# Design review: a nanobody against a Mycenaceae nitroreductase

The target was a nitroreductase from Mycenaceae, possibly a single domain of that protein.

Target sequence: MSASYLDAITVRRSNYALTNKSSVSDEKLQNIIKHAVKHCPTPFNSQTSRVILVTGATHIKLWEAVIGALLPMIPEGNTWTHFAGLLDLHKGGYGSVMFFEDQAIVDGIIQKQPFVANQFPDWNKNAAGILHATIWTAFSLEGLAATLQHPPLTAEMIAGLNLGFDVPSTWKSTAILPFGDPAAPPKEKTFSPVEDRFKVAKS

Starting nanobody (VHH), numbered sequentially along the chain: EVQLQASGGGLVQAGGSLRLSCAASRSLSDFVAMGWYRQAPGKQRELVASIVSSLPPLYPDSVKGRFAISRDNAENTVYLQMNSLKPEDTAVYYCNTADRRGEEFWGQGTQVTVSS

Predicted starting complex, target first:
Amino acid sequence: MSASYLDAITVRRSNYALTNKSSVSDEKLQNIIKHAVKHCPTPFNSQTSRVILVTGATHIKLWEAVIGALLPMIPEGNTWTHFAGLLDLHKGGYGSVMFFEDQAIVDGIIQKQPFVANQFPDWNKNAAGILHATIWTAFSLEGLAATLQHPPLTAEMIAGLNLGFDVPSTWKSTAILPFGDPAAPPKEKTFSPVEDRFKVAKS
Amino acid sequence: EVQLQASGGGLVQAGGSLRLSCAASRSLSDFVAMGWYRQAPGKQRELVASIVSSLPPLYPDSVKGRFAISRDNAENTVYLQMNSLKPEDTAVYYCNTADRRGEEFWGQGTQVTVSS
């Protein structure tokens, strides 16, 4: 019974070759995201994750803001063309899933449960990663290319997108998933020995 | 596989001009980014010009206003126009590209020597 889930995580790959098209309807994209947000686990069932789906002009504005923030920070060394090119590839996609964690909820739980104050932020990041991987895998199963990106995303940058609703200042960006129909398959992948990464202890 | 052929280097007097060419084995539309780099003896390779699809050309301060990157899609060629050349511009010049998968390709260098 787990074989179908294990097949799904095998299928998920980083694929940078995005197009500005989606063979998956917007309704289906939204339904996948809503299902994942509802069912992905969070510590204490805290339900801290927040998600914004952007497409069209808003997706382009997002990546223009990210490019504007990051290019001045990239050293003008022998890898600049590569990094600038990667950022531009994301802008060329159909859309992006923006992931956030609501820090107000995190802080509230720490106040109520001070003995977990040192651990809960890490558990919150773990939950964010579960949601990131879940949506990315589901999009990959639908045949979309996607990569998971972690640019800085400030409140000023978010305000500049003109989303048509307030984004609370307590929402901390954790990742962005640009996606679209693939222009090419992902690169071949190699694996280090699993036995170096997994041990069994008997007794 | 992508091949890049850089050419157009040579000896030029200070204050002179030179145009480098980088011919690609594929359509330039296959690439999201293109750049020119240089490496002087005993120094690290450094960027001198770049084109990224949705961005204006980028130049470091050391060459801004003197160098210009351009492309000819019909000839699958990227150019570097170098004006007001200085002895400090003496280096081997390399072109590179990045494709839609983010893979980077490098050409062989062409020597530029600027005499005082």
């Amino acid at each position: 019974m787990s074989a179908s889930y294990l097949d799904a995580i095998t299928v998920r790959r980083s694929n940078y070759a995005l197009t500005n098209k989606s063979s998956v309807s917007d309704e289906k994209l939204q339904n996948i995201i809503k299902h994942a947000v509802k069912h992905c686990p969070t510590p204490f069932n805290s339900q801290t994750s927040r998600v914004i789906l952007v497409t069209g002009a808003t997706h382009i504005k997002l990546w223009e803001a990210v490019i504007g923030a990051l290019l001045p920070m990239i050293p003008e060394g022998n890898t600049w063309t590569h990094f600038a090119g990667l950022l531009d590839l994301h802008k060329g996609g159909y859309g992006s899933v923006m992931f956030f964690e609501d820090q107000a909820i995190v802080d509230g739980i720490i106040q109520k449960q001070p003995f977990v104050a040192n651990q809960f932020p890490d558990w919150n990041k773990n939950a964010a990663g579960i949601l990131h991987a879940t949506i990315w895998t589901a999009f990959s199963l639908e045949g979309l290319a996607a990569t998971l990106q972690h640019p800085p995303l400030t409140a000023e940058m978010i305000a500049g997108l003109n989303l048509g609703f307030d984004v609370p200042s307590t929402w901390k960006s954790t990742a962005i998933l640009p996606f679209g129909d693939p222009a090419a398959p992902p690169k071949e992948k190699t694996f280090s020995p699993v036995e170096d990464r997994f041990k069994v202890a008997k007794s | 596989e992508v091949q890049l052929q850089a050419s157009g280097g040579g000896l030029v007097q200070a204050g002179g001009s030179l145009r480098l060419s980088c011919a690609a084995s594929r359509s330039l539309s296959d690439f999201v980014a293109m750049g020119w780099y240089r490496q002087a003896p005993g120094k690290q390779r450094e960027l001198v010009a770049s084109i990224v699809s949705s961005l204006p050309p980028l130049y470091p301060d050391s060459v801004k206003g003197r160098f210009a990157i351009s492309r000819d899609n019909a000839e699958n060629t990227v150019y570097l126009q170098m004006n007001s050349l200085k002895p400090e511009d003496t280096a081997v010049y390399y072109c590179n590209t990045a494709d839609r998968r983010g893979e980077e390709f490098w050409g062989q260098g062409t020597q530029v020597t600027v005499s005082s």

All structures and outcomes described here were computed predictions, and none was measured in an experiment.

## The binder's CDR loops

The first mutant carried R100Q in CDR3. The starting design, which served as the running best, had no reliable placement on the target, so R100 had no assignable partners. With R100Q in place, predicted binding was weaker than for the running best. The mutant could not be placed reliably either, so no contact explained the cost of removing this positive charge.

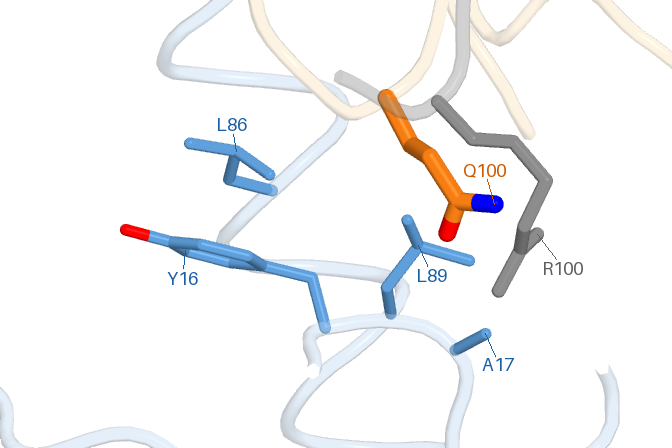
R100Q is shown near target Y16, A17, L86 and L89, with the old binder laid onto the new pose, the old side chain gray, the new one orange and target residues blue. Only one of the repeated predictions is pictured each time, with dashes for its possible hydrogen bonds; a bond that most other predictions lack is treated as absent in the text.

S54L replaced a small polar CDR2 residue of the starting design, its contacts likewise unknown, with a hydrophobic one. The change was predicted to lower affinity. The pose stayed uncertain and offered no structural explanation.

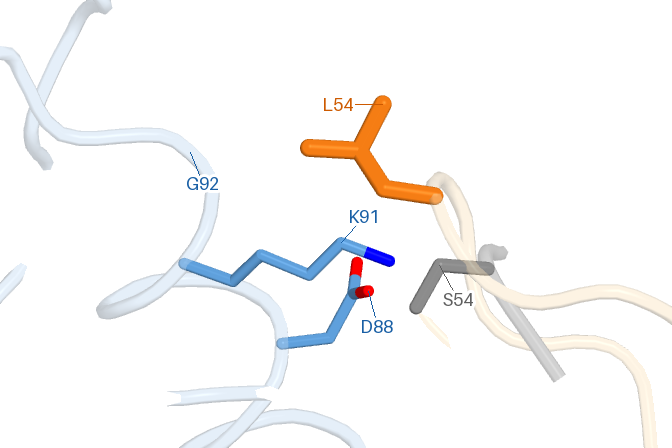
S54L is shown with target D88, K91 and G92.

A33P put proline into CDR1, where the alanine had no established partners. The affinity prediction was a decline from the running best, again without a dependable pose. Proline restricts the backbone and removes an amide hydrogen, which may have disturbed the local fold.

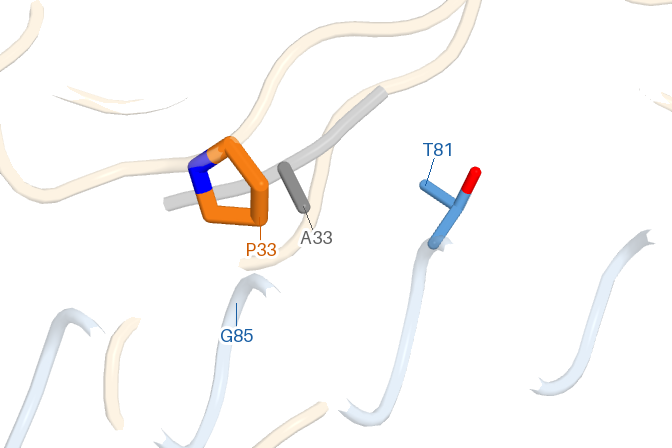
A33P is shown with target T81 and G85.

The next mutant combined V32I in CDR1, P57T and L58M in CDR2, and G102L in CDR3, all at positions without defined contacts. With these changes, modelled binding was far stronger than for the starting design, and all four were carried forward in a new running best.

Binder I32 lay against target G85, D88 and L89, and binder M58 against target W80, while T57 made no consistent contact. Binder L102 nestled among target Y16, H82, G85, L86 and L89, with a backbone hydrogen bond to H82. Added hydrophobic surface along this largely helical patch probably settled the pose, although this mutant alone could not apportion the credit.

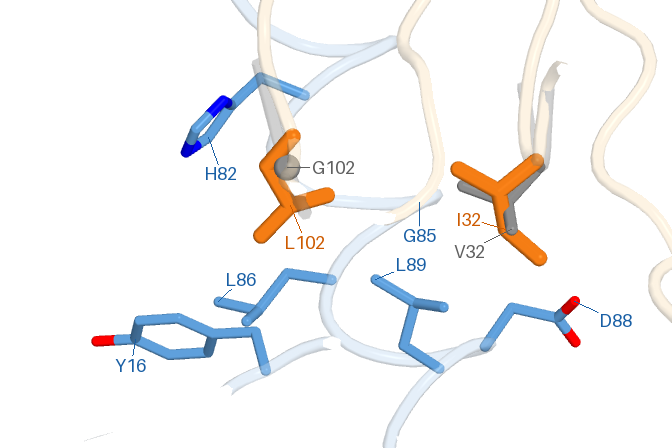
G102L and V32I are shown with target Y16, H82, G85, L86, D88 and L89.

## The target surfaces around L86 and W80

L102F put an aromatic ring in place of the binder leucine that touched target Y16, H82, G85, L86 and L89. The mutant was predicted to lose much affinity relative to the running best. It no longer had a credible pose, perhaps because a larger, flat ring could not fit where the branched leucine had.

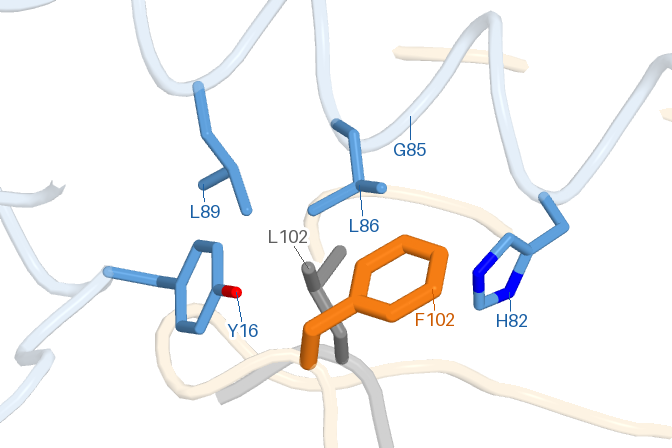
L102F is shown with target Y16, H82, G85, L86 and L89.

M58K introduced a positive charge in CDR2, where methionine had rested on target W80. The affinity prediction was an improvement, and the mutant became the running best. Binder K58 kept the W80 contact and also reached target E76, forming a salt bridge. Lysine probably suited the site because its hydrocarbon stem could cover the tryptophan while its amine paired with the acid on the neighbouring loop.

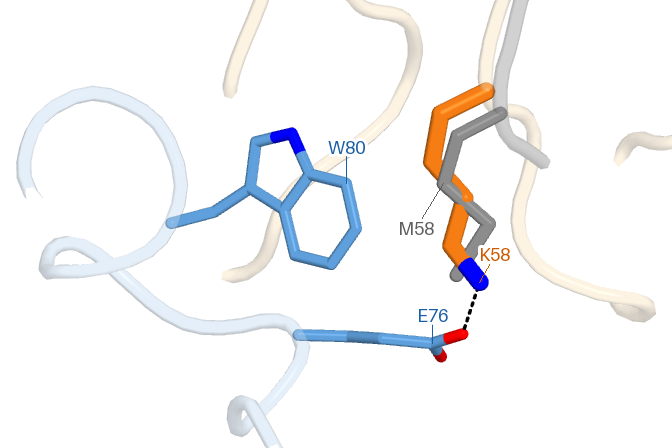
M58K is shown with target E76 and W80.

L102Y altered the CDR3 leucine, which in the updated running best touched target H82, G85, L86 and L89. With tyrosine there, computed binding was far weaker. No trustworthy placement emerged. Together with the phenylalanine result, this suggested that aromatic bulk fitted poorly, with or without a hydroxyl.

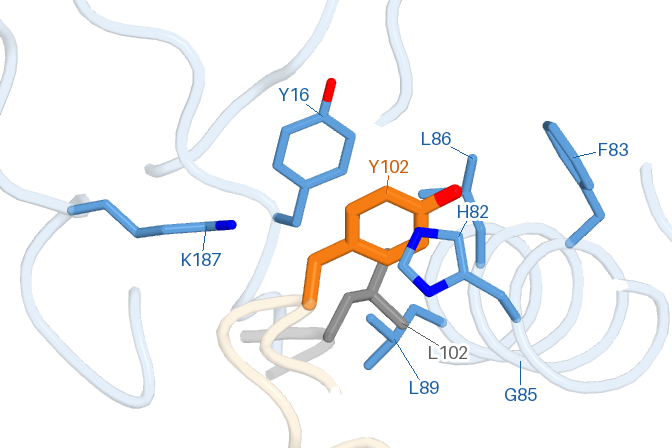
L102Y is shown with target Y16, H82, F83, G85, L86, L89 and K187.

L102G removed the same side chain from that helical patch, restoring the starting glycine. The change was predicted to lower affinity sharply. Binder G102 only grazed target H82, L86, L89 and K187. Binder Y37 and E104 gained contacts with target T81 and H82, respectively, but binder S50 lost its hydrogen bond to target W80, and binder L55 and P60 parted from target D88 and E76. This reversal isolated leucine's contribution and suggested that it helped hold the wider interface in register.

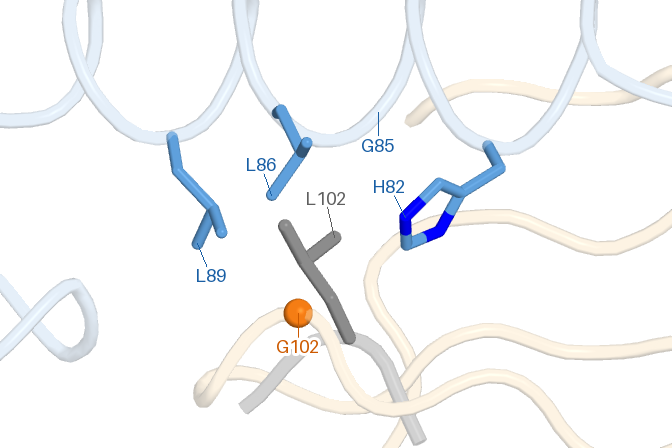
L102G is shown with target H82, G85, L86 and L89.

## Along the target helices, from I67 to L89

S50Y enlarged a CDR2 serine that touched target W80 and hydrogen-bonded to it. Predicted affinity fell far below that of the running best. Binder Y50 leaned on target T81 instead, as did framework L47, which lost its backbone hydrogen bond with target E76. Binder Y37 traded a hydrogen bond to the backbone of target T81 for one to N78, and binder I32 left target G85. The ring probably needed more room than the site allowed and displaced its neighbours.

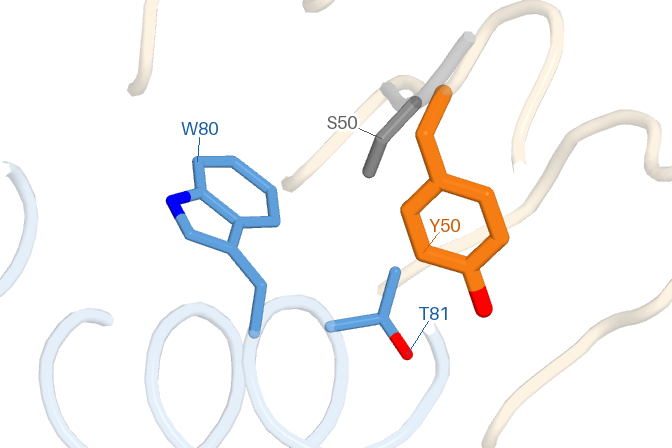
S50Y is shown with target W80 and T81.

L55R placed a charged side chain in CDR2, where leucine had sat against target I67, L71, A84 and D88. With L55R in place, expected binding was much weaker than for the running best, and the pose became uncertain. Although D88 offered a possible charge partner, the rest of the patch was nonpolar and probably a poor place to bury arginine.

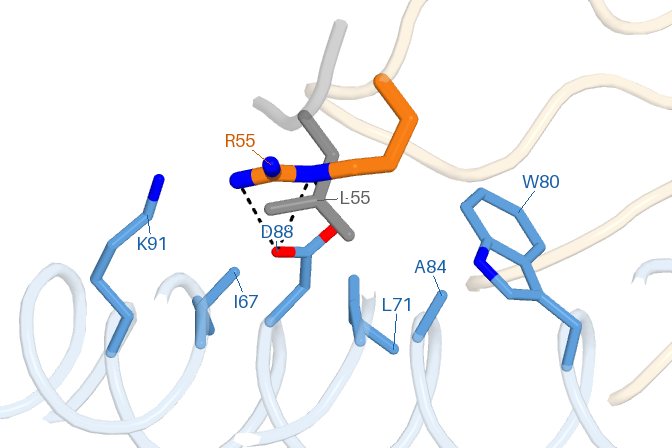
L55R is shown with target I67, L71, W80, A84, D88 and K91.

Another mutant combined I32G and A33L in CDR1 with N96L and L102V in CDR3. Binder I32 had touched target G85, D88 and L89, and binder L102 had covered target H82, G85, L86 and L89. Binder A33 had brushed target T81, to which binder N96 was hydrogen-bonded. The combination was predicted to reduce affinity greatly and gave no reliable pose. Shrinking both hydrophobic side chains beside target L89 was a plausible cause, but the changes could not be separated here.

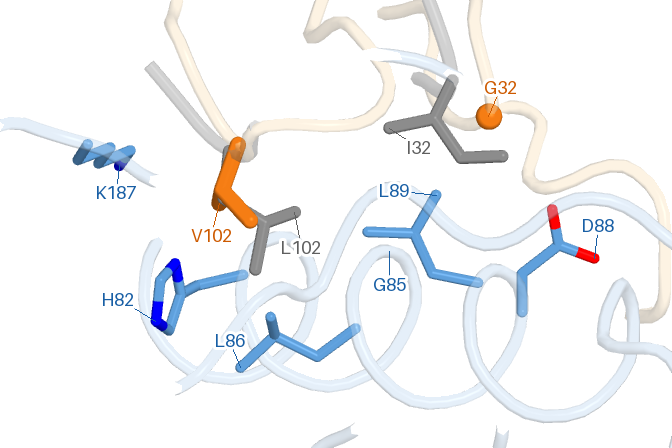
L102V and I32G are shown with target H82, G85, L86, D88, L89 and K187.

N96L was then made alone, replacing the binder asparagine that lay against target T81 and hydrogen-bonded to it. The affinity prediction showed essentially no departure from the running best, which was kept. Binder L96 still touched T81, without the hydrogen bond. Binder R101 gained a backbone hydrogen bond to target Y16, while binder I32 lost contact with target G85. The asparagine's bond thus seemed dispensable, and N96L alone was unlikely to explain the preceding loss.

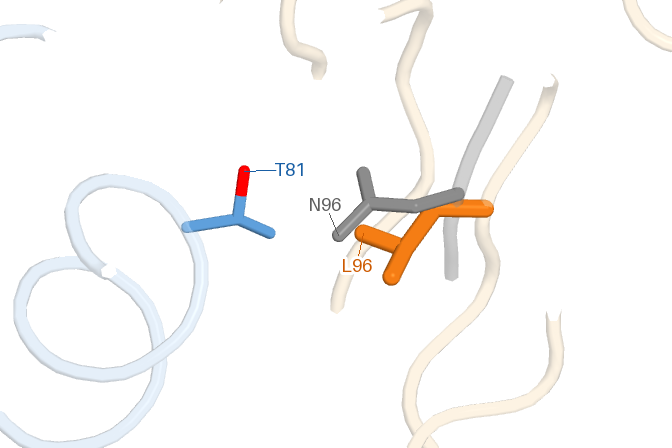
N96L is shown with target T81.

## Target H82 and the flanking loops

E104D shortened an acidic CDR3 side chain that had only skimmed target N78, T81 and H82. With E104D in place, predicted binding was stronger, and the change was carried forward. Binder D104 sat against H82 and hydrogen-bonded to it.

Binder A33 and Y37 gained packing on target T81 as binder N96 lost it. Binder L102 gave up its packing on target H82 and G85 but gained a backbone hydrogen bond to target K187. The shorter side chain probably positioned the same charge better for the histidine, with the neighbours adjusting around it.

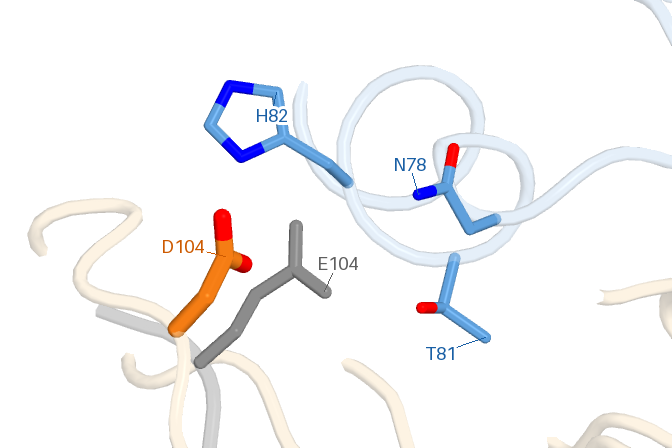
E104D is shown with target N78, T81 and H82.

The next mutant joined I32L in CDR1 to L102T, E103N and D104T in CDR3. Binder I32 had contacted target G85, D88 and L89, and binder L102 had contacted target Y16, L86, L89 and K187. Binder E103 had formed a salt bridge with target K187, and binder D104 a hydrogen bond with target H82. The set was predicted to lower affinity and was not kept.

Binder L32 retained only target L89, and binder T102 touched target Y16 but no longer L86 or L89. Both T102 and N103 hydrogen-bonded to target K187, and T104 to target H82. Binder N96 replaced A33 and Y37 in packing on target T81, binder R100 reached target A17, and binder R101 bonded to the backbone of target P186. These gains apparently did not repay the lost hydrophobic cover and salt bridge, though no single change could be blamed.

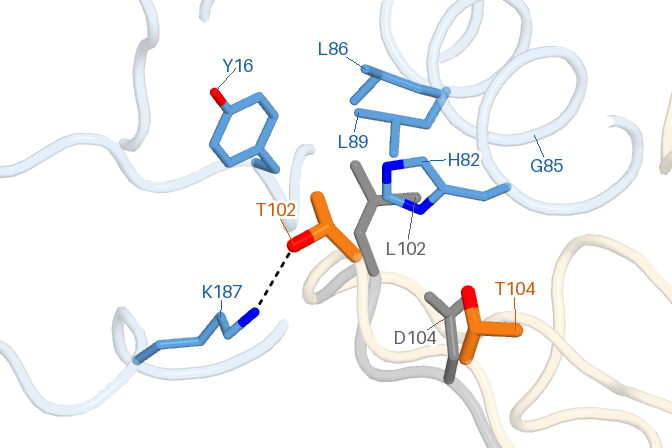
L102T and D104T are shown with target Y16, H82, G85, L86, L89 and K187.

V52I, L55I and K58R in CDR2 were combined with D104E in CDR3. Binder V52 had rested on target A84 and D88, and binder L55 on target I67, L71 and D88. Binder K58 had engaged target E76 and W80, and binder D104 had bonded to target H82. The affinity prediction was a steep decline from the running best, with no dependable pose from which to read contacts. Each change preserved its chemical class, so length and branching probably mattered. D104E undid an earlier gain, but its share of this loss was unknown.

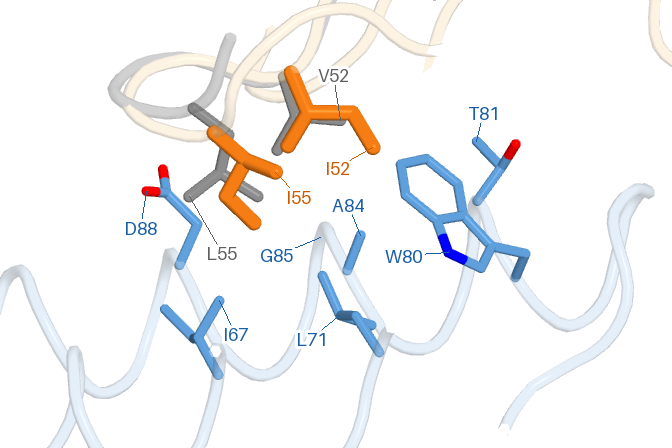
L55I and V52I are shown with target I67, L71, W80, T81, A84, G85 and D88.

## The interface as a whole

The best design overall carried V32I, P57T, L58K, G102L and E104D. Its predicted binding was far stronger than that of the start, and its interface was modelled with confidence.

Final sequence: EVQLQASGGGLVQAGGSLRLSCAASRSLSDFIAMGWYRQAPGKQRELVASIVSSLPTKYPDSVKGRFAISRDNAENTVYLQMNSLKPEDTAVYYCNTADRRLEDFWGQGTQVTVSS

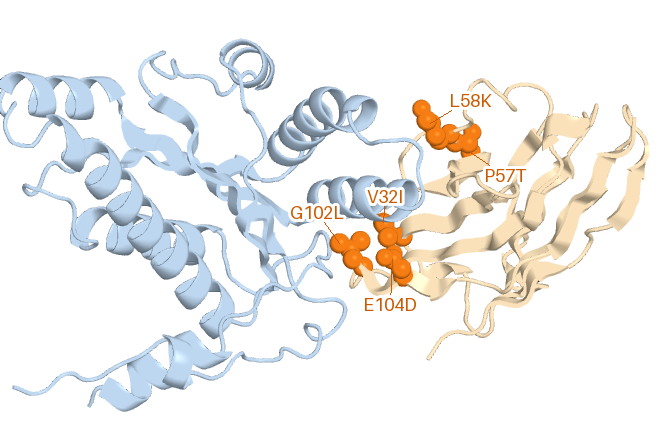
The whole final complex is shown with the target pale blue, the binder pale orange and the side chains that differ from the start as orange spheres.

The predictions favored aliphatic side chains against the target's helices: binder I32 and L102 around target L89, and binder L55 against target I67 and L71. The evidence was clearest for leucine at position 102. Among polar residues, they favored a small S50 bonding to target W80, lysine at binder position 58 spanning target W80 and E76, and aspartate over glutamate at binder position 104 beside target H82.

The final model also paired binder E103 with target K187, binder S54 with target D88 and K91, and framework Y37, R45, L47 and P60 with the target stretch from E76 to T81, although no single change tested these contacts in that pose. Binder position 96 accepted asparagine or leucine. The predictions argued against aromatic rings or glycine at binder position 102, tyrosine at 50 and arginine at 55, and against assuming that several conservative changes would be harmless together.